The target is an anti-sigma factor antagonist from Bacillota.

Target sequence: MKIEKTVDGTAAMLSLSGSLDALTAGELEAAVAALGEGITDLVLDLEKLEYVSSAGLRQFALAQRRMAGKGSFSLVRVPAFVRDVLTMTGLINHMEVLG

Starting minibinder sequence: SIDEVYDKLVKVFKLAKKNPLNSKNLKKYLKLLDQIQKELDEYPDDDVDADFIKILVDNAKKLFRKLLKAIKEGDEEEEKFYEKKIRKFVKLFV

Structure prediction before any mutation:
Amino acid sequence: MKIEKTVDGTAAMLSLSGSLDALTAGELEAAVAALGEGITDLVLDLEKLEYVSSAGLRQFALAQRRMAGKGSFSLVRVPAFVRDVLTMTGLINHMEVLG
Amino acid sequence: SIDEVYDKLVKVFKLAKKNPLNSKNLKKYLKLLDQIQKELDEYPDDDVDADFIKILVDNAKKLFRKLLKAIKEGDEEEEKFYEKKIRKFVKLFV
Repeated sequence: MKIEKTVDGTAAMLSLSGSLDALTAGELEAAVAALGEGITDLVLDLEKLEYVSSAGLRQFALAQRRMAGKGSFSLVRVPAFVRDVLTMTGLINHMEVLG
Repeated sequence: SIDEVYDKLVKVFKLAKKNPLNSKNLKKYLKLLDQIQKELDEYPDDDVDADFIKILVDNAKKLFRKLLKAIKEGDEEEEKFYEKKIRKFVKLFV
């Protein structure tokens, strides 16, 4: 899986490409953990995400919780299949999904 | 541990995948989910893993209750709809 980070002030965007599963979930966890204390707003760009498993969904929830109380967390450019999985699991009601 | 609670949830999903989704089984699964919920309530409010599992438990309970209601009312189209939704949902975890 490929993760590209862009930082603008207190906002960070992580652009995910490839498969987010049990084998790659740790890469996302590490990228989120490596964000500096000054980052209060996190956006995950999922346009190039090709697959997500339950382990990947857990990482979305962990990333959201890490930003809780600091600022914001959102998913952007969400492919239809990812939106379907978020709906199917009920997670869509617990995170901000923007397009 | 939270991993053991998650394993209990996955076992409920395995049962739902392997067995008919009839009233008897759905009531059994709802009882098991209630027990899992009680275990989750013992975790701190800020435990991220417990919160994740709570969301899944709440979603599972909602789906099983919807199917159980459809069976009780004899609504065959709703039965097929929620049976399909349950199978897709549990498949993500087994």

All structures and changes in binding described here were computed, and none was measured.

## Trial 1: Leu56

The substitution p.Leu56Arg replaced a leucine in the binder's helix 3 that only grazed target Thr89. The variant ranked far worse than the starting design. It had no reliable docked structure, perhaps because a long, charged side chain could not be accommodated at this spot.

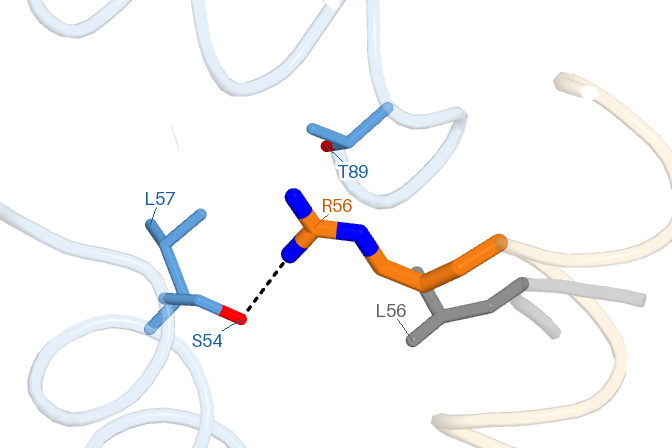
Close-up of p.Leu56Arg with target Ser54, Leu57 and Thr89, showing the old side chain in gray, the new one in orange and target residues in blue. The close-ups each come from a single predicted structure, whose polar contacts are dashed; the text follows the consensus of the predictions, so the two can differ.

## Trial 2: Lys66

Further along helix 3, p.Lys66Gly removed a side chain with no consistent target contact. The ranking hardly moved. Glycine made no lasting contact either, and the loss of packing between binder Phe89 and target Met88 appeared to cost little.

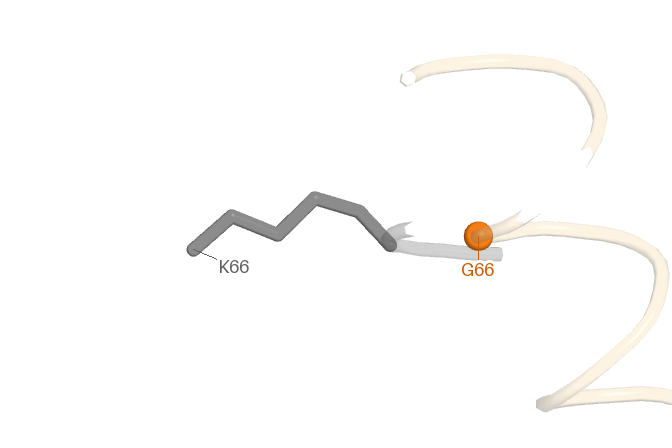
Close-up of p.Lys66Gly, with no target residue near enough to draw.

## Trial 3: Phe93

In helix 4, p.Phe93Leu changed a ring that rested against target Ser54. This design was predicted to bind worse. Leucine still reached Ser54, but may have covered it less fully. Elsewhere, binder Val48 gained packing against target Ala61, and binder Asp51 lost its salt bridge to target Arg65.

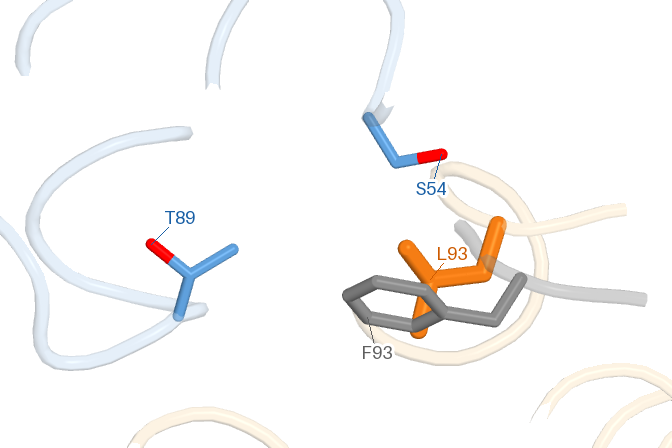
Close-up of p.Phe93Leu with target Ser54 and Thr89.

## Trial 4: Phe89

The substitution p.Phe89Val shrank a helix 4 residue that lay against target Met88 and Thr89. The modelled interaction was essentially unchanged. Valine kept the Met88 contact alone, suggesting that a smaller hydrophobic group sufficed.

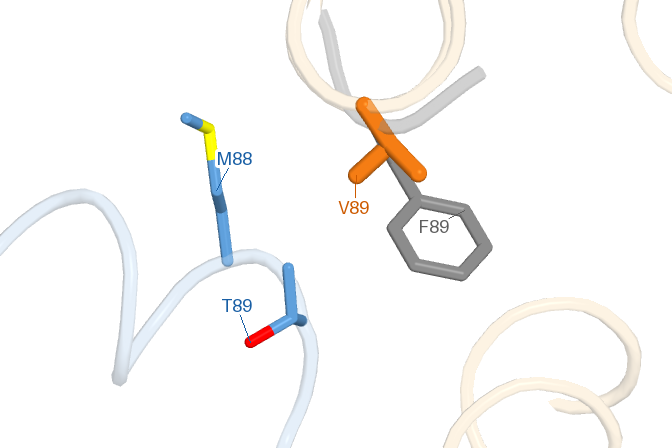
Close-up of p.Phe89Val with target Met88 and Thr89.

## Trial 5: Asp45

Next, p.Asp45Ser neutralized a binder loop residue that brushed target Arg65. The variant ranked about level with the starting design, still the current lead. Serine had no persistent contact, and binder Asp51 again lost its salt bridge to Arg65, so that bridge was probably dispensable.

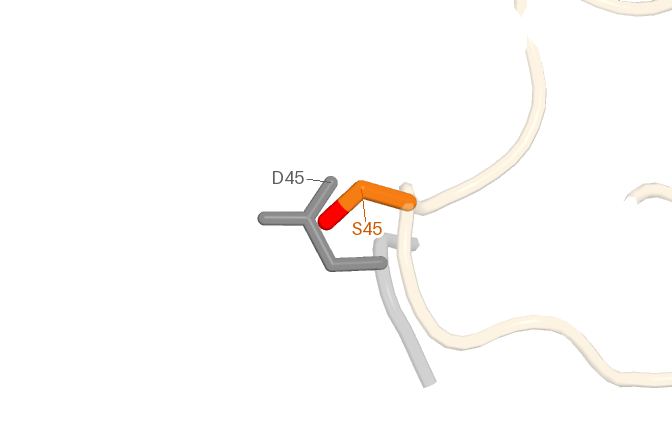
Close-up of p.Asp45Ser, with no target residue near enough to draw.

## Trial 6: Asp45, Ile55 and Leu92

This trial combined p.Asp45Glu/p.Ile55Trp/p.Leu92His. Binder Asp45 skimmed target Arg65, Ile55 packed against target Leu91 and His94, and Leu92 against target Val85 and Met88. Predicted binding was far worse. No dependable complex emerged. Bulky tryptophan or polar histidine could have disrupted the hydrophobic packing, but no single substitution could be blamed.

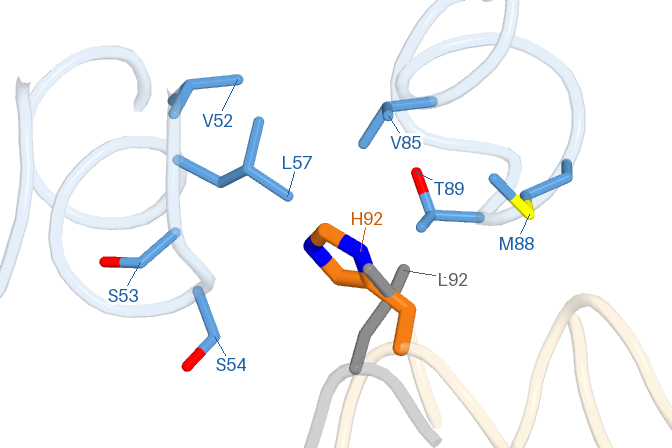
Close-up of p.Leu92His with nearby target residues including Ser54, Val85 and Met88.

## Trial 7: Tyr6

In helix 1, p.Tyr6Gly removed a ring that made marginal contact with target Ser54. The design ranked better and became the current lead. Glycine formed no stable contact, so the contacts did not explain the gain.

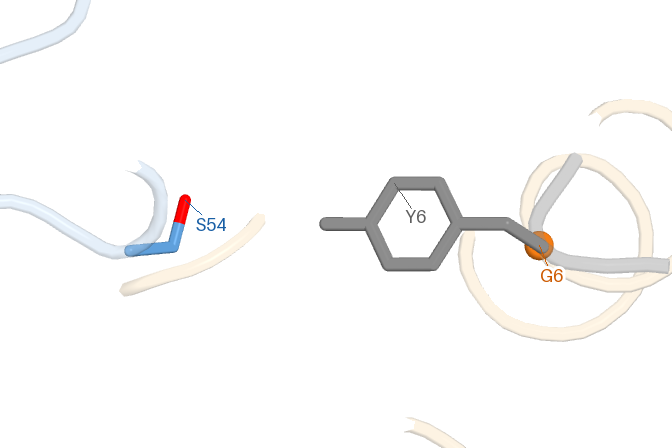
Close-up of p.Tyr6Gly with target Ser54.

## Trial 8: Phe89

The substitution p.Phe89Val was tried on the new lead, where the ring packed only against target Thr89. Predicted binding stayed about the same, and phenylalanine was retained. Valine touched target Met88 instead, while binder Phe52 picked up target Ala61 and binder Asn59 picked up target Gly90. Once more, the ring seemed optional.

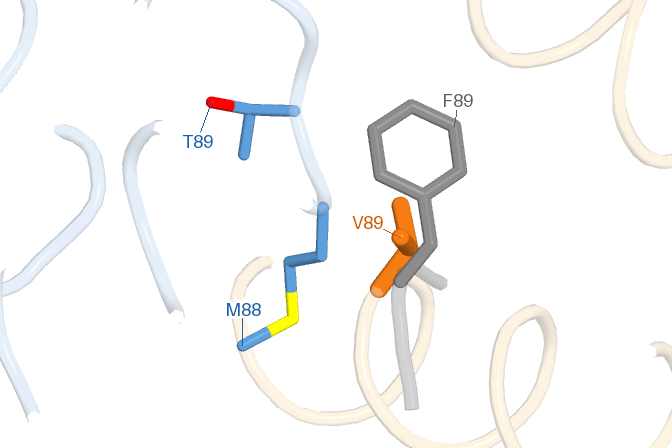
Close-up of p.Phe89Val with target Met88 and Thr89.

## Trial 9: Asp49, Asn59 and Phe89

With p.Asp49Val/p.Asn59Arg/p.Phe89Trp, three interface residues changed together. Binder Asp49 formed a salt bridge with target Arg58, Asn59 hydrogen-bonded to the target's Met88 backbone, and both Asn59 and Phe89 leaned on target Thr89. The variant ranked far worse. Its placement on the target was uncertain. The lost charge pair or crowding by arginine and tryptophan might have been responsible, but their effects could not be separated.

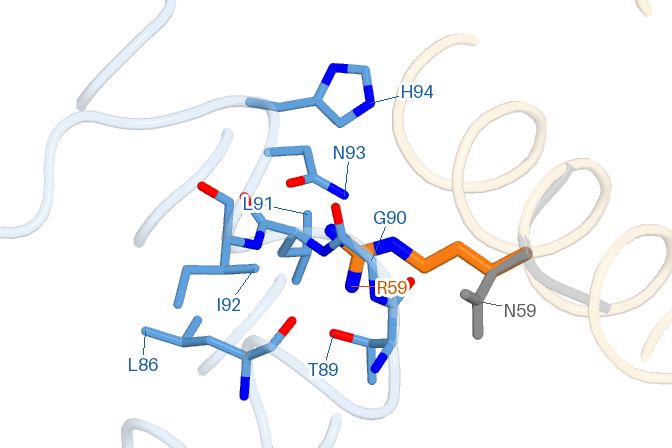
Close-up of p.Asn59Arg, with the variant overlaid on the earlier design's pose, near target residues including Thr89, Gly90 and Leu91.

## Trial 10: Val94

At the binder's C-terminus, p.Val94Asp put a charge on a residue with no regular target contact. The modelled interaction got stronger, making this the current lead. Aspartate made no steady contact itself, but binder Leu92 gained hydrogen bonds through its backbone to target Ser54, including a backbone-to-backbone one. Binder Asn59 moved its hydrogen bond from the backbone of target Met88 to that of Thr89. The benefit was probably indirect, through better seating of the end of helix 4.

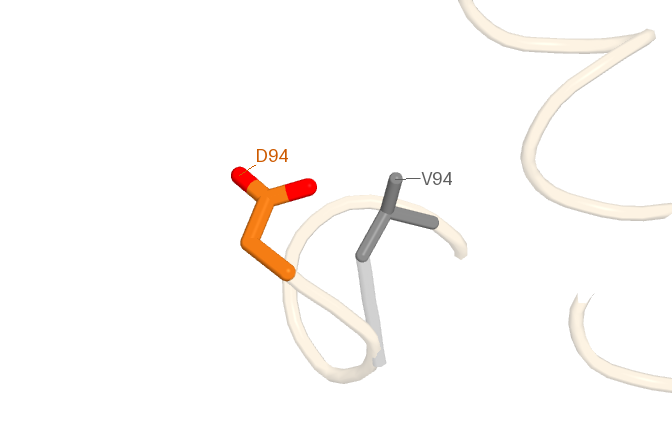
Close-up of p.Val94Asp, with the old binder overlaid on the new pose and no target residue near enough to draw.

## Trial 11: Leu63

The substitution p.Leu63Gly stripped a helix 3 side chain that lightly touched target Met88. The result ranked far worse than the current lead. Glycine had no lasting contact, but so small a loss hardly accounted for the drop. Leucine may have supported the binder's own fold, whereas glycine tends to destabilize helices.

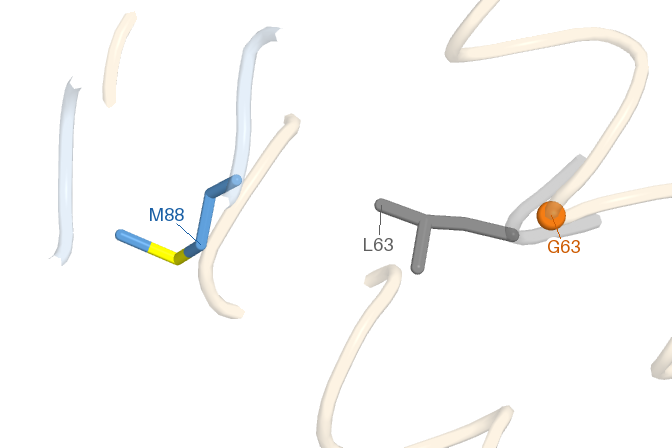
Close-up of p.Leu63Gly with target Met88.

## Trial 12: Val48

Near the start of helix 3, p.Val48His replaced a residue nestled against target Ala61, Leu62 and Arg65. The variant was predicted to bind far worse. Histidine packed against Arg65 and hydrogen-bonded to it but left Ala61 and Leu62, and binder Asp46 lost its backbone hydrogen bond to Arg65. The new polar contact apparently could not replace a compact hydrophobic fit.

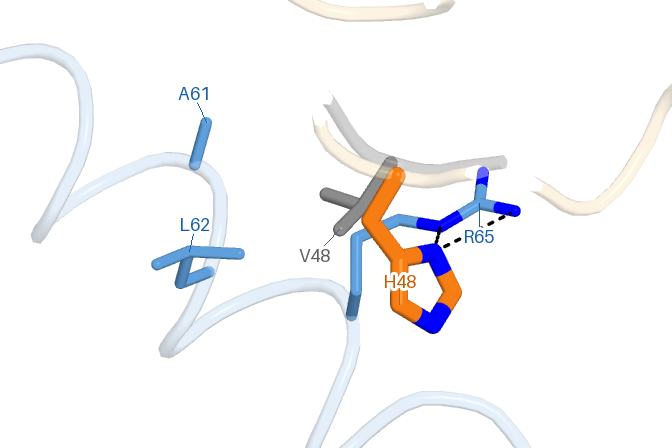
Close-up of p.Val48His with target Ala61, Leu62 and Arg65.

## Trial 13: Glu4, Ile36 and Lys85

This trial introduced p.Glu4Lys/p.Ile36Leu/p.Lys85Arg. Binder Glu4 and Ile36, in helices 1 and 2, had no sustained target contact, while Lys85 in helix 4 just reached target Met88. The combination ranked better and was carried forward as the current lead. Lys4 and Leu36 stayed out of contact, whereas Arg85 formed a salt bridge with target Asp84 and packed against Met88. Arginine's reach and broad charged group offered a plausible explanation, although it was not tested alone.

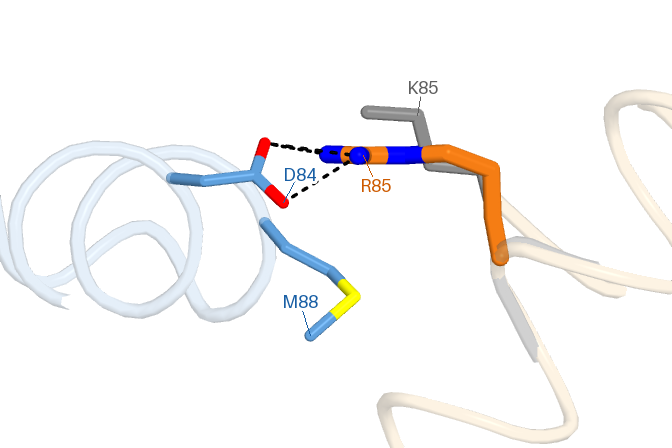
Close-up of p.Lys85Arg with target Asp84 and Met88.

## Trial 14: Leu92

The substitution p.Leu92Lys altered a binder residue that packed against target Val85 and bonded through its backbone to target Ser54. The modelled interaction became much weaker. Lysine touched target Ser53 and Val85 and hydrogen-bonded to the Val52 backbone, but the Ser54 bonds vanished. Some contacts appeared elsewhere, while binder Val48, Ile55 and Leu56 lost packing against target Ala61, Gly90 and Thr89, respectively. A long, charged residue probably fitted poorly and shifted the binder.

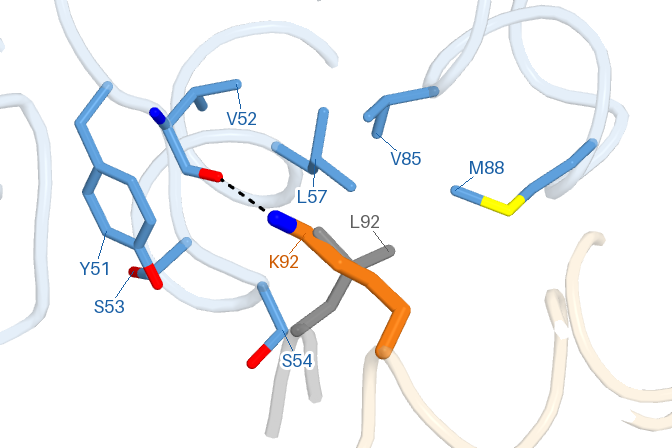
Close-up of p.Leu92Lys with nearby target residues including Val52, Ser53, Ser54 and Val85.

## Trial 15: Leu92

With p.Leu92Ile, the same leucine, beside target Ser54 and Val85, was exchanged for its isomer. This variant ranked far worse. Isoleucine packed against target Val85 and Thr89 but lacked the Ser54 bonds. Binder Arg85 lost target Asp84 and Met88, and the hydrogen bond from binder Asn59 returned to the Met88 backbone. Taken with the lysine result, this suggested that the site needed leucine's shape as well as its hydrophobicity.

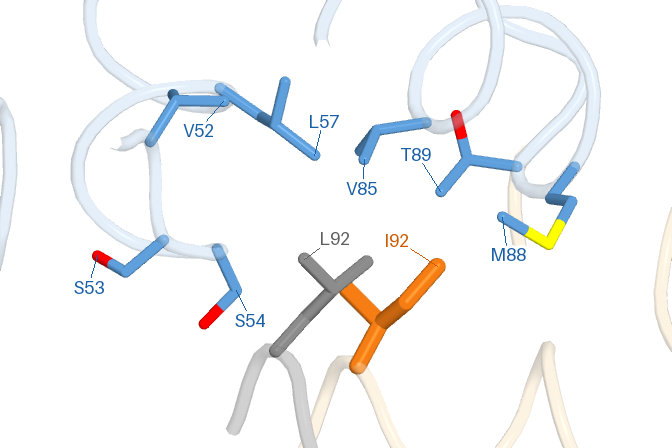
Close-up of p.Leu92Ile with nearby target residues including Ser54, Val85 and Thr89.

## Trial 16: Gln35, Asp47 and Glu73

The substitutions p.Gln35Glu/p.Asp47Ser/p.Glu73Asp fell in helix 2, a loop and helix 3, at sites without consistent target contacts. The ranking showed no real change, and the current lead stood. Ser47 only grazed target Arg65 and the others made no steady contact, as would be expected of peripheral positions.

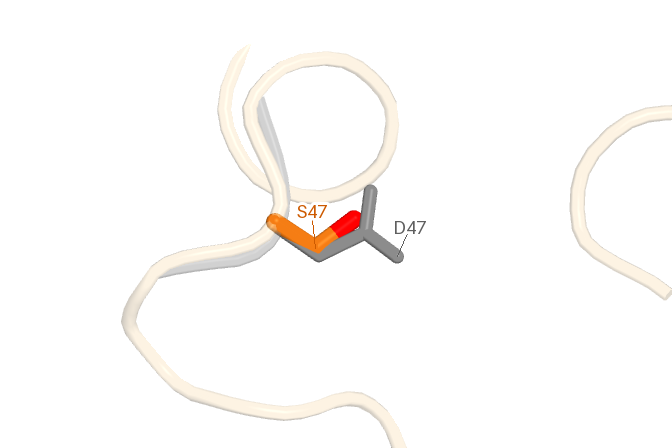
Close-up of p.Asp47Ser, with no target residue near enough to draw.

## Trial 17: Phe52

In helix 3, p.Phe52Ile replaced a ring lying against target Leu57, Arg58 and Leu91. Predicted binding weakened. Isoleucine touched target Arg58 and Ala61 but neither leucine, probably because it was too short to span that hydrophobic surface.

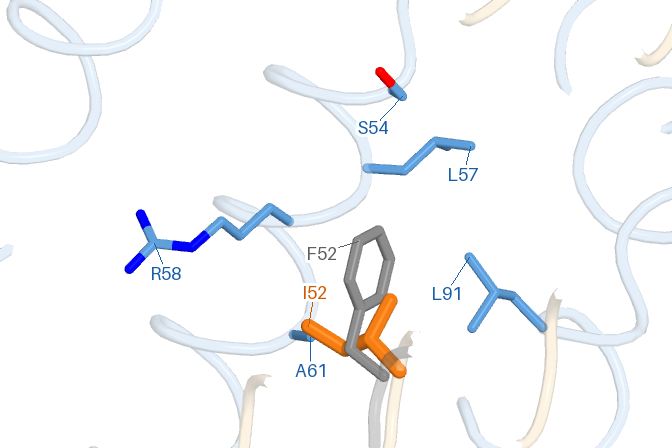
Close-up of p.Phe52Ile with target Ser54, Leu57, Arg58, Ala61 and Leu91.

## The final design

The best design came from trial 13 and carried p.Glu4Lys/p.Tyr6Gly/p.Ile36Leu/p.Lys85Arg/p.Val94Asp. It ranked far better than the starting design, and its interface was predicted with confidence.

Final sequence: SIDKVGDKLVKVFKLAKKNPLNSKNLKKYLKLLDQLQKELDEYPDDDVDADFIKILVDNAKKLFRKLLKAIKEGDEEEEKFYEKRIRKFVKLFD

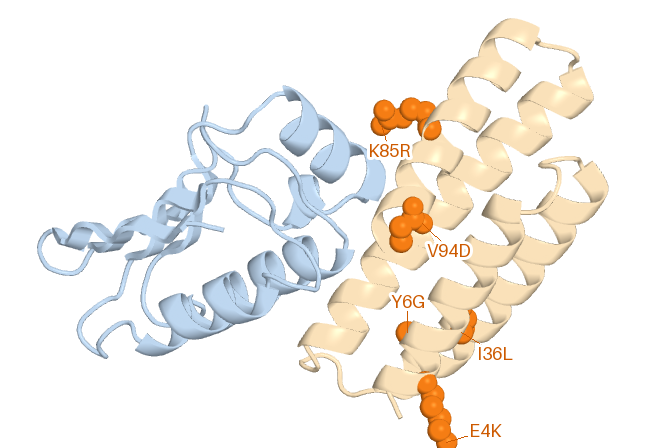
The final complex, with the target in pale blue, the binder in pale orange and side chains that differ from the start as orange spheres.

## What the target wants

The predictions favored well-fitted hydrophobic side chains on binder helices 3 and 4: compact Val48 against target Ala61, Leu62 and Arg65, aromatic Phe52 across target Leu57 and Leu91, and Phe93 over target Ser54. Binder position 92 favored leucine, with its side chain on target Val85 and its backbone bonded to Ser54. Binder Ile55 packed against target Gly90, Leu91 and His94 but was never changed alone, while position 89 accepted phenylalanine or valine.

Polar contacts complemented this packing. Binder Asp49 paired with target Arg58, binder Arg85 and Lys88 with target Asp84, binder Asn59 with the target's Thr89 backbone, and the backbone of binder Asp46 with target Arg65, though their individual contributions were not isolated. Glycine at binder position 6 and aspartate at 94 were favored without steady contacts of their own.

The predictions argued against histidine at binder position 48, arginine at 56, lysine or isoleucine at 92, and smaller aliphatic residues at 52 and 93. They also disfavored glycine at 63, showing that a residue with little target contact could still matter.